# Antibody Fv design against tetratricopeptide repeat domain 37

Target, tetratricopeptide repeat domain 37: MSSKEVKAALKSARDAIRNKEYKEALKHCKAVLKLEKNNYNAWVFIGVAASELEQPDQAQAAYKKATEIEPEQILAWQVWSQRIGY

Starting Fv, numbered sequentially along each chain: VH: EVQLVESGPALVKPTQTLTLTCSFSGFSPDTDFSEVSWIRQPPGKALEWLALILDIAGLLYITYSSSLKTRLTISKDTSKSQVVLTMTNMDPVDTATYYCAREVGDDGTSRDGLDLWGRGTLVTVSS VL: QPVLTQPPSASGTPGQRVTISCSGSSSSIGGRYLSWYQQVPGTAPKLLIYGNNKRPSGVPDRFSGSKSATSASLAISGLQSEDEADYYCAASDSSKSLYVVFGGGTKLTVL

Structure prediction before any mutation:
Amino acid sequence: MSSKEVKAALKSARDAIRNKEYKEALKHCKAVLKLEKNNYNAWVFIGVAASELEQPDQAQAAYKKATEIEPEQILAWQVWSQRIGY
Amino acid sequence: EVQLVESGPALVKPTQTLTLTCSFSGFSPDTDFSEVSWIRQPPGKALEWLALILDIAGLLYITYSSSLKTRLTISKDTSKSQVVLTMTNMDPVDTATYYCAREVGDDGTSRDGLDLWGRGTLVTVSS
Amino acid sequence: QPVLTQPPSASGTPGQRVTISCSGSSSSIGGRYLSWYQQVPGTAPKLLIYGNNKRPSGVPDRFSGSKSATSASLAISGLQSEDEADYYCAASDSSKSLYVVFGGGTKLTVL
């Protein structure tokens, strides 16, 4: 799988979040994870979308998965979620 | 061709728990399903949405009809390609045809309706 | 939970244009996606319109949908005898709560 397809799907997920289309963002993230199982950004975007859909357990599970994939990114994740209001 | 098949008892006594299964068949190479809803229809009456389950990478998002949520449980058995609905404390007014339906998006950027429906299963609650 | 109100019945003659309304509020319709279903008696519902105004493959272009802030409409032009059925609107909310609600349905009679 090319990184180009993954990057395009991640861009689509981010654009869906910006447009408040949270269910569509989840679907784009699922497509990323079919191609790259341990994609950090996909799990972060799942957490954001799940939070906005008022699904806190699913959001927490997604963020936990992201921290297991890239533990060094915890501070960046925390700053990013504060900027979006989660 | 992908098909949905509802299964469960045709007759239930009052106060019993109803268990319905939605099974997927006729798979394509992309057999993942993301979203299943249950809908019921009493004879001669309107459609009533009951519950939704959305599966994203193993995380399950569940929503119930507010009027029935204390009586409903929806779950997914990924090993059997099945979605299960239970409804407690059945009453004669719950007599209805029960449908499962799936949302299958044709792109990742639009909202699709319920474009694949099972044939329905009639559940009669004796009086 | 939101309520979607449809007229209980509608009628027309072959060749006419018929409109079926689906009324609600800004909270029940305004920020939601509307869909429409046709149900021939004795059969499962069939999707006619999704995403407010889009037709799935196989649905004739004489079926069309529209939406405003508080209402939605299904229009059927060139009415045919096989259009005699029940019609339901539904609203879904994919941005807040993953919730679906159906209208009460409209029985369309072709005279």
């Amino acid at each position: 799988m090319s990184s180009k397809e993954v990057k395009a799907a991640l861009k689509s997920a981010r654009d869906a979040i910006r447009n408040k289309e949270y269910k569509e963002a989840l679907k784009h993230c699922k497509a990323v994870l079919k191609l790259e199982k341990n994609n950090y950004n996909a799990w972060v975007f799942i957490g954001v979308a799940a939070s906005e859909l008022e699904q806190p357990d699913q959001a927490q599970a997604a963020y936990k998965k992201a921290t297991e994939i890239e533990p060094e990114q915890i501070l960046a994740w925390q700053v990013w979620s504060q900027r979006i209001g989660y | 061709e992908v098909q949905l098949v509802e299964s469960g008892p045709a007759l239930v006594k009052p106060t019993q728990t109803l268990t319905l299964t939605c099974s997927f068949s006729g798979f394509s190479p992309d057999t993942d399903f993301s979203e299943v809803s249950w809908i019921r229809q009493p004879p001669g009456k309107a459609l009533e949405w009951l519950a939704l389950i959305l599966d994203i990478a193993g995380l399950l998002y569940i929503t119930y009809s507010s009027s029935l949520k204390t009586r409903l449980t929806i779950s997914k058995d990924t090993s059997k390609s099945q979605v299960v609905l239970t409804m407690t404390n059945m009453d004669p007014v719950d007599t209805a045809t029960y449908y499962c339906a799936r949302e299958v998006g044709d792109d990742g950027t639009s909202r699709d309706g319920l474009d694949l429906w099972g044939r329905g299963t009639l559940v009669t609650v004796s009086s | 939970q939101p309520v979607l109100t449809q007229p209980p019945s509608a009628s027309g003659t072959p060749g006419q244009r018929v409109t079926i309304s689906c009324s609600g509020s800004s909270s029940s319709i305004g920020g939601r996606y509307l869909s429409w279903y046709q149900q021939v008696p004795g059969t499962a519902p069939k999707l006619l319109i999704y995403g407010n105004n889009k037709r799935p493959s196989g649905v004739p272009d004489r079926f069309s949908g529209s939406k405003s802030a508080t209402s939605a409409s299904l229009a059927i032009s060139g009415l045919q005898s096989e259009d005699e059925a029940d019609y339901y609107c539904a609203a879904s909310d994919s941005s807040k709560s993953l919730y679906v609600v159906f209208g009460g349905g409209t029985k369309l009679t072709v005279l």

All structures and binding outcomes here were computational predictions, not measurements.

Round 1. Following light-chain L98→R, the target was predicted to be bound far worse than by the starting baseline. This CDR-L3 leucine had rested against target K23 and L53, and with arginine the complex could not be modelled reliably. A positive charge probably suited neither the neighbouring lysine nor the nonpolar leucine.

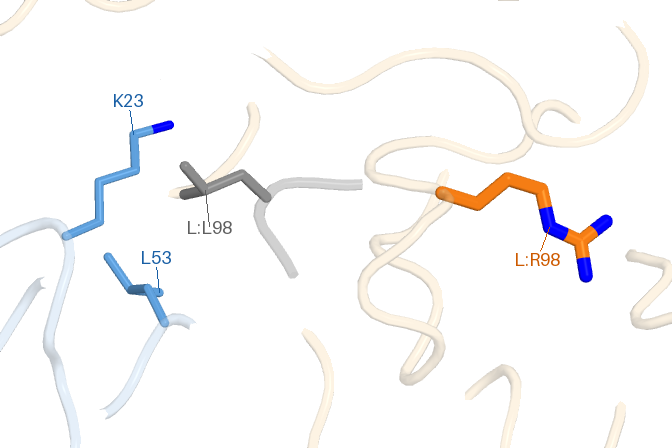
Light-chain L98→R overlaid on the earlier pose, with the old side chain gray, the new one orange and target K23 and L53 blue. In every panel, a dashed line is a polar contact in that particular model; the text counts only contacts that most of the models share.

Round 2. Heavy-chain L60→D was scored, and the verdict was a predicted loss. Both residues at this CDR-H2 position made a backbone hydrogen bond to target Q58, so the contacts did not explain the result. Replacing a nonpolar side chain with a charged one may have unsettled the loop itself.

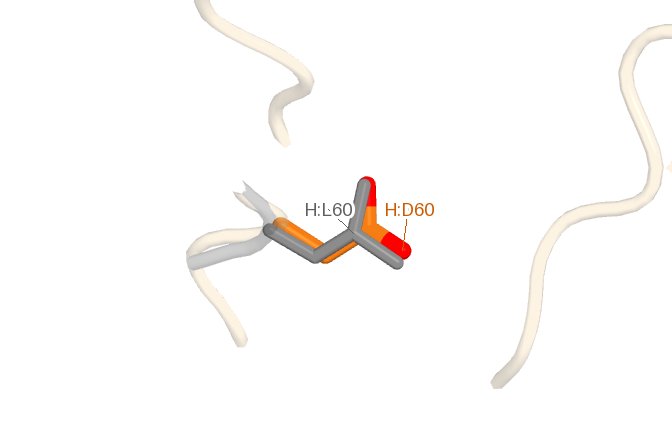
Heavy-chain L60→D, with no target residue near enough to draw.

Round 3. Predicted binding with heavy-chain A57→V/G108→K and light-chain S95→D worsened. In CDR-H2, alanine had packed against target W43, whereas valine met target L33, and heavy-chain L59 also lost W43. Heavy-chain position 108 had no stable contact either way, and light-chain position 95 stayed at the fringe. Reduced cover of the tryptophan was a possible cause, but no change was isolated.

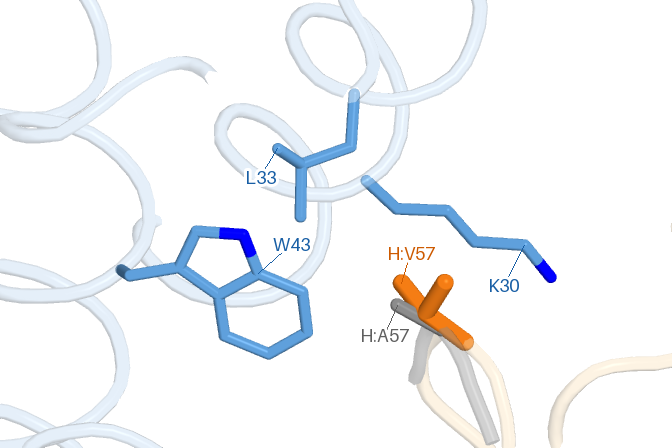
Heavy-chain A57→V with target K30, L33 and W43.

Round 4. What heavy-chain D106→G/T109→P and light-chain S95→Q did to predicted binding was strengthen it, and all three entered the baseline. In CDR-L3, serine had only grazed target K20, Y22, E52 and L53, while the longer glutamine packed against K20. In CDR-H3, position 106 still lacked a stable contact and position 109 still brushed target E24 and H28. The gain could have come from the added reach, an altered CDR-H3 shape, or both.

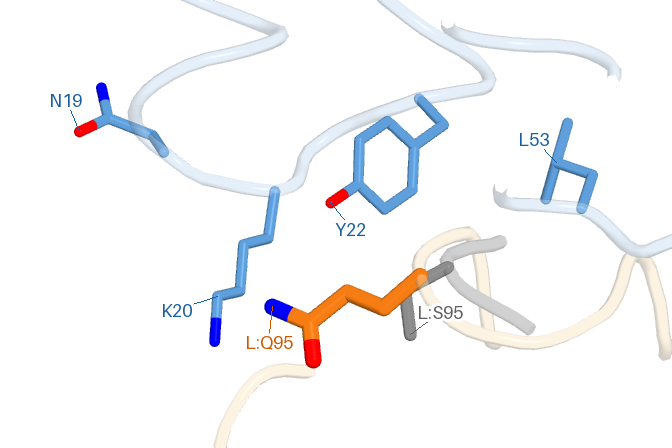
Light-chain S95→Q with target N19, K20, Y22 and L53.

Round 5. With heavy-chain S34→R/P109→E and light-chain Q95→E in place, the Fv was expected to bind far worse. The CDR-H1 serine had hydrogen-bonded to target K30, which arginine only skimmed, plausibly because like charges repel. Heavy-chain E109 lost the proline's faint contacts, while light-chain E95 still lay against target K20. New contacts from heavy-chain F33 to target K30 and heavy-chain I56 to target I46 did not offset the combined changes.

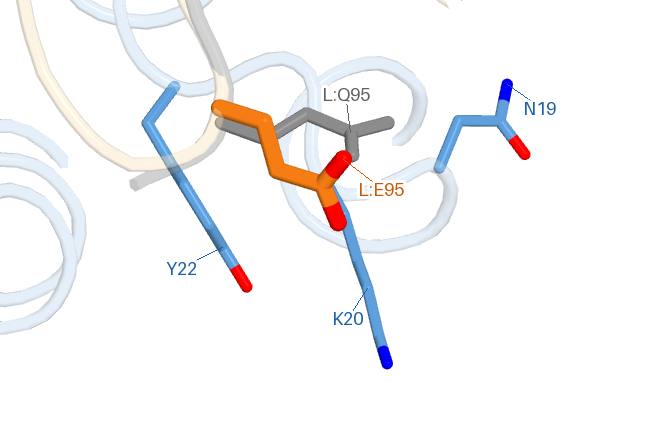
Light-chain Q95→E with target N19, K20 and Y22.

Round 6. Scoring heavy-chain L54→F/L59→N/D112→G suggested roughly unchanged predicted binding, and the baseline stayed. In CDR-H2, F54 packed against target K23 and L26, which leucine had hardly reached, but N59 gave up the packing against target Q58, A61 and A62. In CDR-H3, G112 lost a salt bridge to target K23. Heavy-chain F33 gained packing with target K23 and K27, and heavy-chain I62 a backbone hydrogen bond to target Q55. Gains and losses may have cancelled.

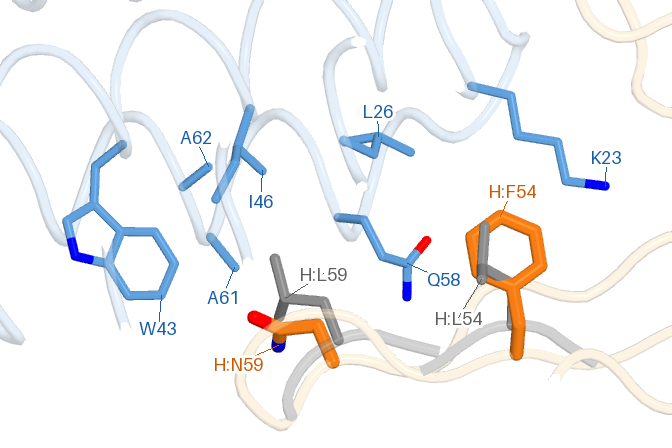
Heavy-chain L54→F/L59→N with target K23, L26, W43, Q58, A61 and A62.

Round 7. Following heavy-chain I56→V and light-chain Q95→S/K96→S, modelled binding fell far below the baseline. In CDR-H2, isoleucine had spanned target L26, K27 and K30, while valine reached L26 and I46. Heavy-chain L59 lost target Q58, light-chain S95 no longer packed against target K20, and light-chain position 96 stayed peripheral. The lost packing apparently outweighed a new salt bridge from heavy-chain D32 to target K34 and a contact from heavy-chain S110 to target K27.

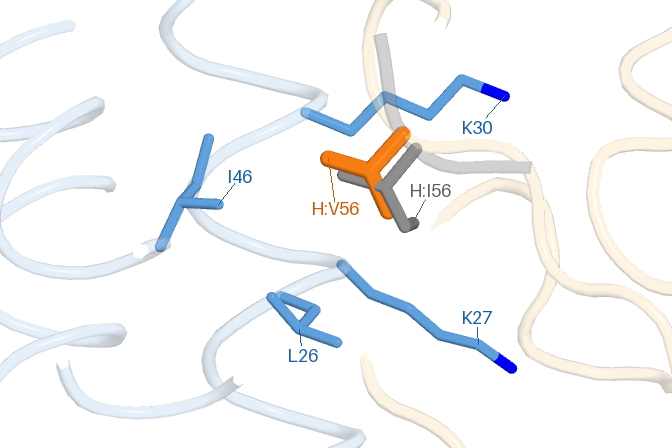
Heavy-chain I56→V with target L26, K27, K30 and I46.

Round 8. For heavy-chain D55→W/L59→N/D112→E, the computed verdict was a large loss. In the baseline, heavy-chain D55 made a backbone hydrogen bond to target K30, heavy-chain L59 covered target Q58, A61 and A62, and heavy-chain D112 paired with target K23. The variant gave no trustworthy pose to compare. The bulky tryptophan was a reasonable suspect, since N59 had been tolerated in round 6, but it was never tested alone.

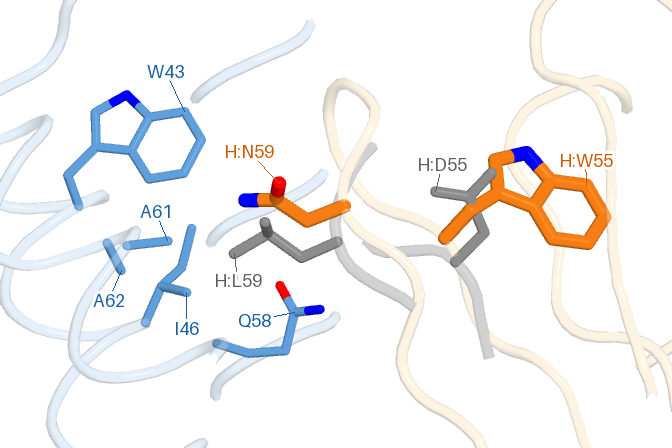
Heavy-chain D55→W/L59→N with target W43, I46, Q58, A61 and A62.

Round 9. Predicted binding with heavy-chain D32→G/L60→I/D112→S held about level, and the baseline was kept. Position 32 in CDR-H1 had no stable contact before or after. Heavy-chain I60 retained the backbone bond to target Q58 and, unlike the earlier aspartate, remained nonpolar. Heavy-chain S112 lost the bridge to target K23, while heavy-chain I56 gained target I46. As in round 6, that bridge appeared dispensable or readily offset.

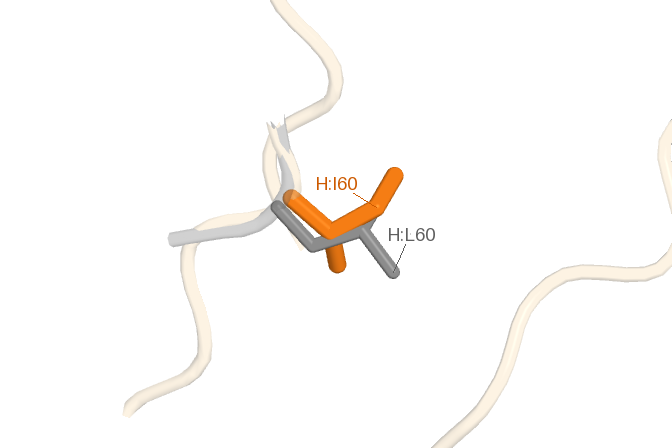
Heavy-chain L60→I, with no target residue within drawing range.

Round 10. The computed effect of heavy-chain L59→F was to weaken binding. Leucine had lain along the target helix bearing Q58, A61 and A62. Phenylalanine kept A61 and reached target W43, but lost the other two. The rigid ring probably fitted this surface less well than a branched aliphatic side chain.

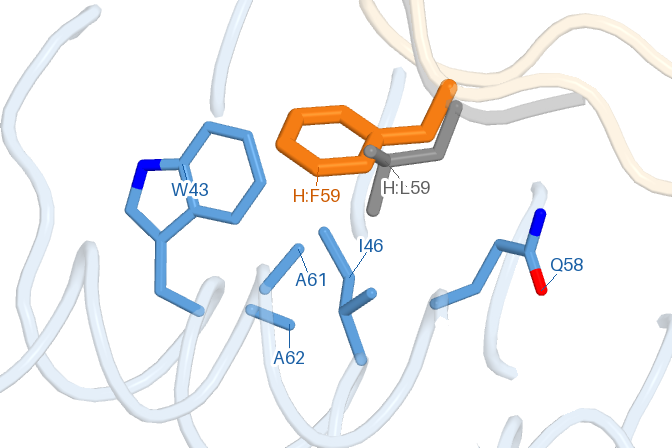
Heavy-chain L59→F with target W43, I46, Q58, A61 and A62.

Round 11. With heavy-chain I56→V alone in place, the Fv was expected to bind worse. Of target L26, K27 and K30, valine retained only L26, and heavy-chain L59 again lost target Q58, although heavy-chain F33 gained a backbone hydrogen bond to target K30. Isoleucine's extra carbon seemed to help it reach the nonpolar stems of the lysines. This change likely explained part of the larger loss in round 7.

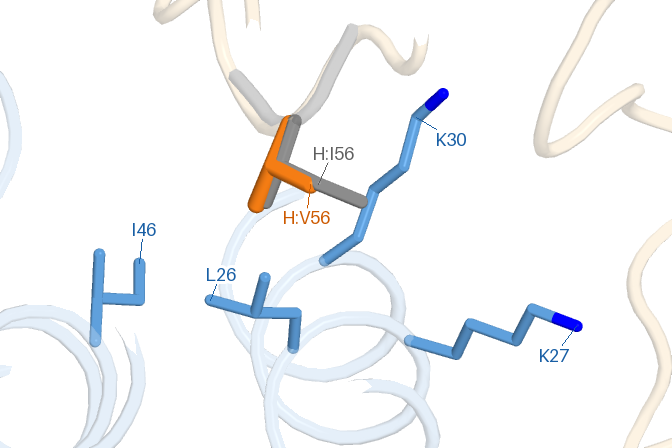
Heavy-chain I56→V beside target L26, K27, K30 and I46.

Round 12. Scoring heavy-chain E35→A suggested far poorer predicted binding. This CDR-H1 glutamate had formed salt bridges with target K23 and K27, one helical turn apart, and alanine made no lasting contact. Heavy-chain F33 gained a backbone bond to target K30 and heavy-chain D112 packed against target K23, but neither apparently replaced an acid placed between the two lysines.

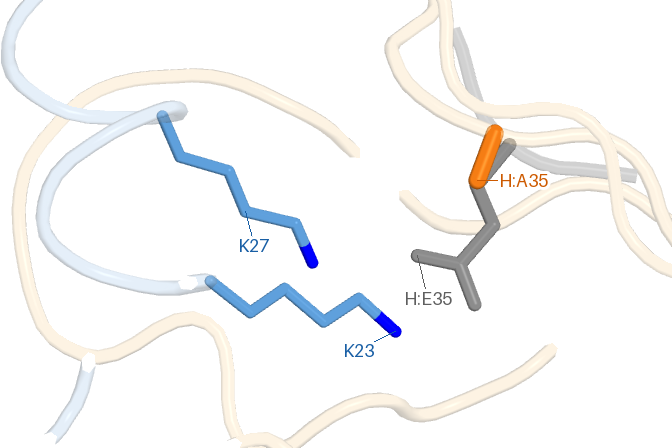
Heavy-chain E35→A with target K23 and K27.

Round 13. Following heavy-chain E103→D, the target was predicted to be bound about as well as by the baseline, which was retained. The CDR-H3 glutamate had bridged target K23 and K27, while the shorter aspartate reached only K27. Keeping the charge may have sufficed because other heavy-chain acids also served K23.

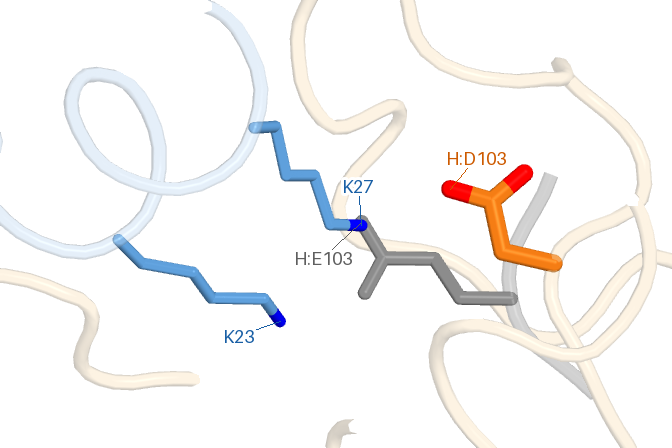
Heavy-chain E103→D with target K23 and K27.

Round 14. Heavy-chain P109→R and light-chain Q95→S/K96→R were scored, and the verdict was a predicted loss. Both arginines stayed marginal like their predecessors, heavy-chain R109 near target E24 and light-chain R96 near target E52 and L53, and neither formed a salt bridge. Light-chain S95 again gave up the packing against target K20, which may have contributed, though the three effects could not be separated.

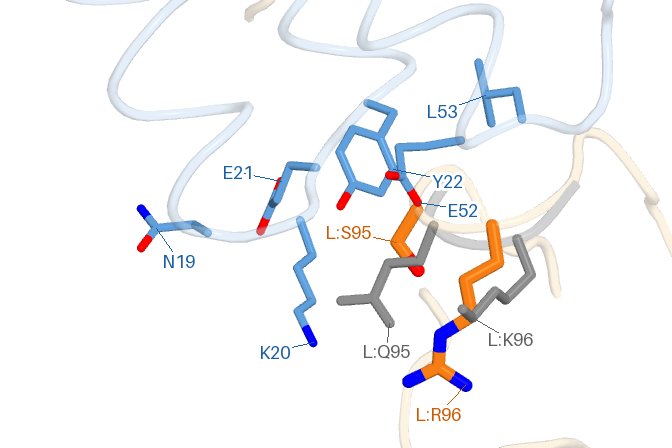
Light-chain Q95→S/K96→R with target K20, E21, Y22, E52 and L53.

Round 15. Predicted binding with heavy-chain Y61→F improved greatly, and the change joined the baseline. Both rings at this CDR-H2 position packed against target L26, A50, Q55 and Q58. Removing the hydroxyl plausibly spared the cost of burying a polar group without a hydrogen-bond partner. The loop may also have seated better, since heavy-chain I56 gained target I46 and heavy-chain framework residue I62 gained a backbone hydrogen bond to target Q55.

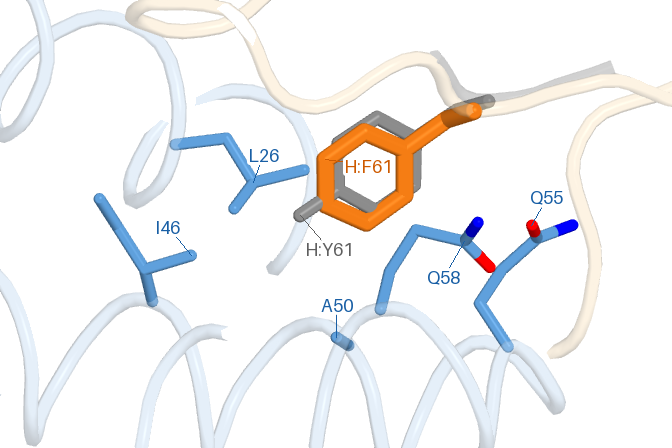
Heavy-chain Y61→F with target L26, I46, A50, Q55 and Q58.

Round 16. What light-chain Y33→R did to modelled binding was leave it about the same, so tyrosine stayed. In CDR-L1, a hydrogen bond and packing with target E21 gave way to a salt bridge with that residue, and heavy-chain D107 picked up target A31. The glutamate, in a target loop, seemed to accept either kind of partner.

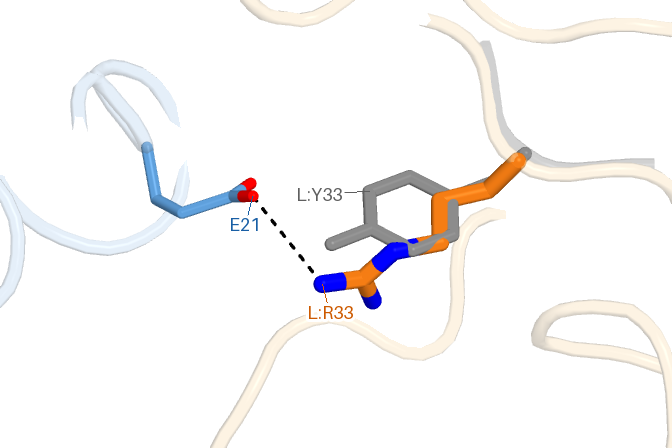
Light-chain Y33→R with target E21.

Round 17. With heavy-chain P109→H and light-chain Q95→T/K96→N in place, the Fv was expected to bind about the same, and the changes were not kept. Light-chain Q95, which in this baseline hydrogen-bonded to target E21, gave way to a threonine with only glancing contacts. Heavy-chain position 109 and light-chain position 96 remained peripheral. Glutamine therefore did not appear essential in this combination.

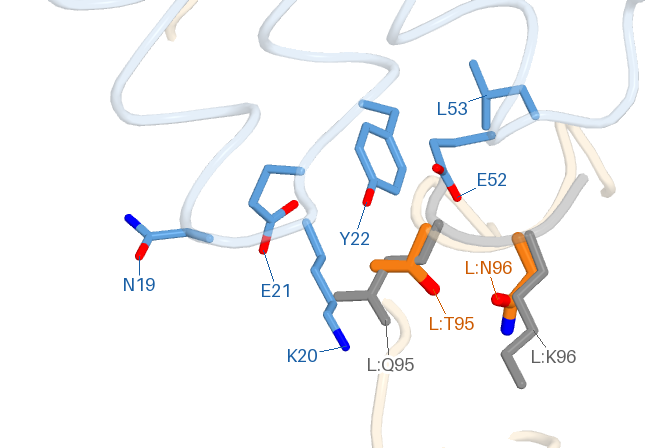
Light-chain Q95→T/K96→N with target K20, E21, Y22, E52 and L53.

The best design came from round 15 and was predicted to bind far better than the start, with a confidently modelled interface. It carried heavy-chain Y61→F/D106→G/T109→P and light-chain S95→Q.

Final Fv: VH: EVQLVESGPALVKPTQTLTLTCSFSGFSPDTDFSEVSWIRQPPGKALEWLALILDIAGLLFITYSSSLKTRLTISKDTSKSQVVLTMTNMDPVDTATYYCAREVGGDGPSRDGLDLWGRGTLVTVSS VL: QPVLTQPPSASGTPGQRVTISCSGSSSSIGGRYLSWYQQVPGTAPKLLIYGNNKRPSGVPDRFSGSKSATSASLAISGLQSEDEADYYCAASDSQKSLYVVFGGGTKLTVL

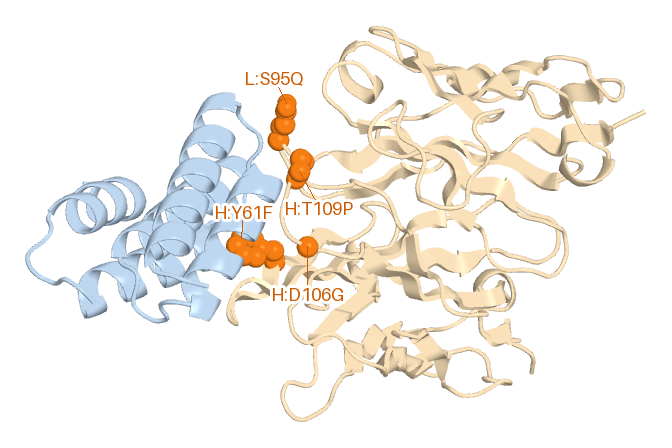
The final complex, with the target pale blue, the Fv pale orange and side chains that differ from the start as orange spheres.

The predictions favored a closely fitted, nonpolar CDR-H2 over target L26, W43, I46, A50 and A62. Single changes supported phenylalanine over tyrosine at heavy-chain position 61, isoleucine over valine at 56 and leucine over phenylalanine at 59, so shape seemed to matter more than bulk. Heavy-chain D55, L60 and I62 added backbone hydrogen bonds to target K30, Q58 and Q55, respectively, and position 60 fared better aliphatic than acidic.

They also favored acids facing the target's lysine-rich helix. Heavy-chain E35 was costly to remove, heavy-chain position 103 accepted either acid, and heavy-chain D32 paired with target K30 in the final model. Light-chain S94 held the target backbone at Y22 and K23, and light-chain L98 supplied nonpolar packing against target K23 and L53. Light-chain position 33 could meet target E21 with tyrosine or arginine, while support for light-chain Q95 came only from combined changes.

The predictions argued against arginine at light-chain position 98 and, less certainly, against arginine at heavy-chain position 34 or tryptophan at heavy-chain position 55. Changes at the rim, at heavy-chain position 109 and light-chain position 96, never produced a firm contact there.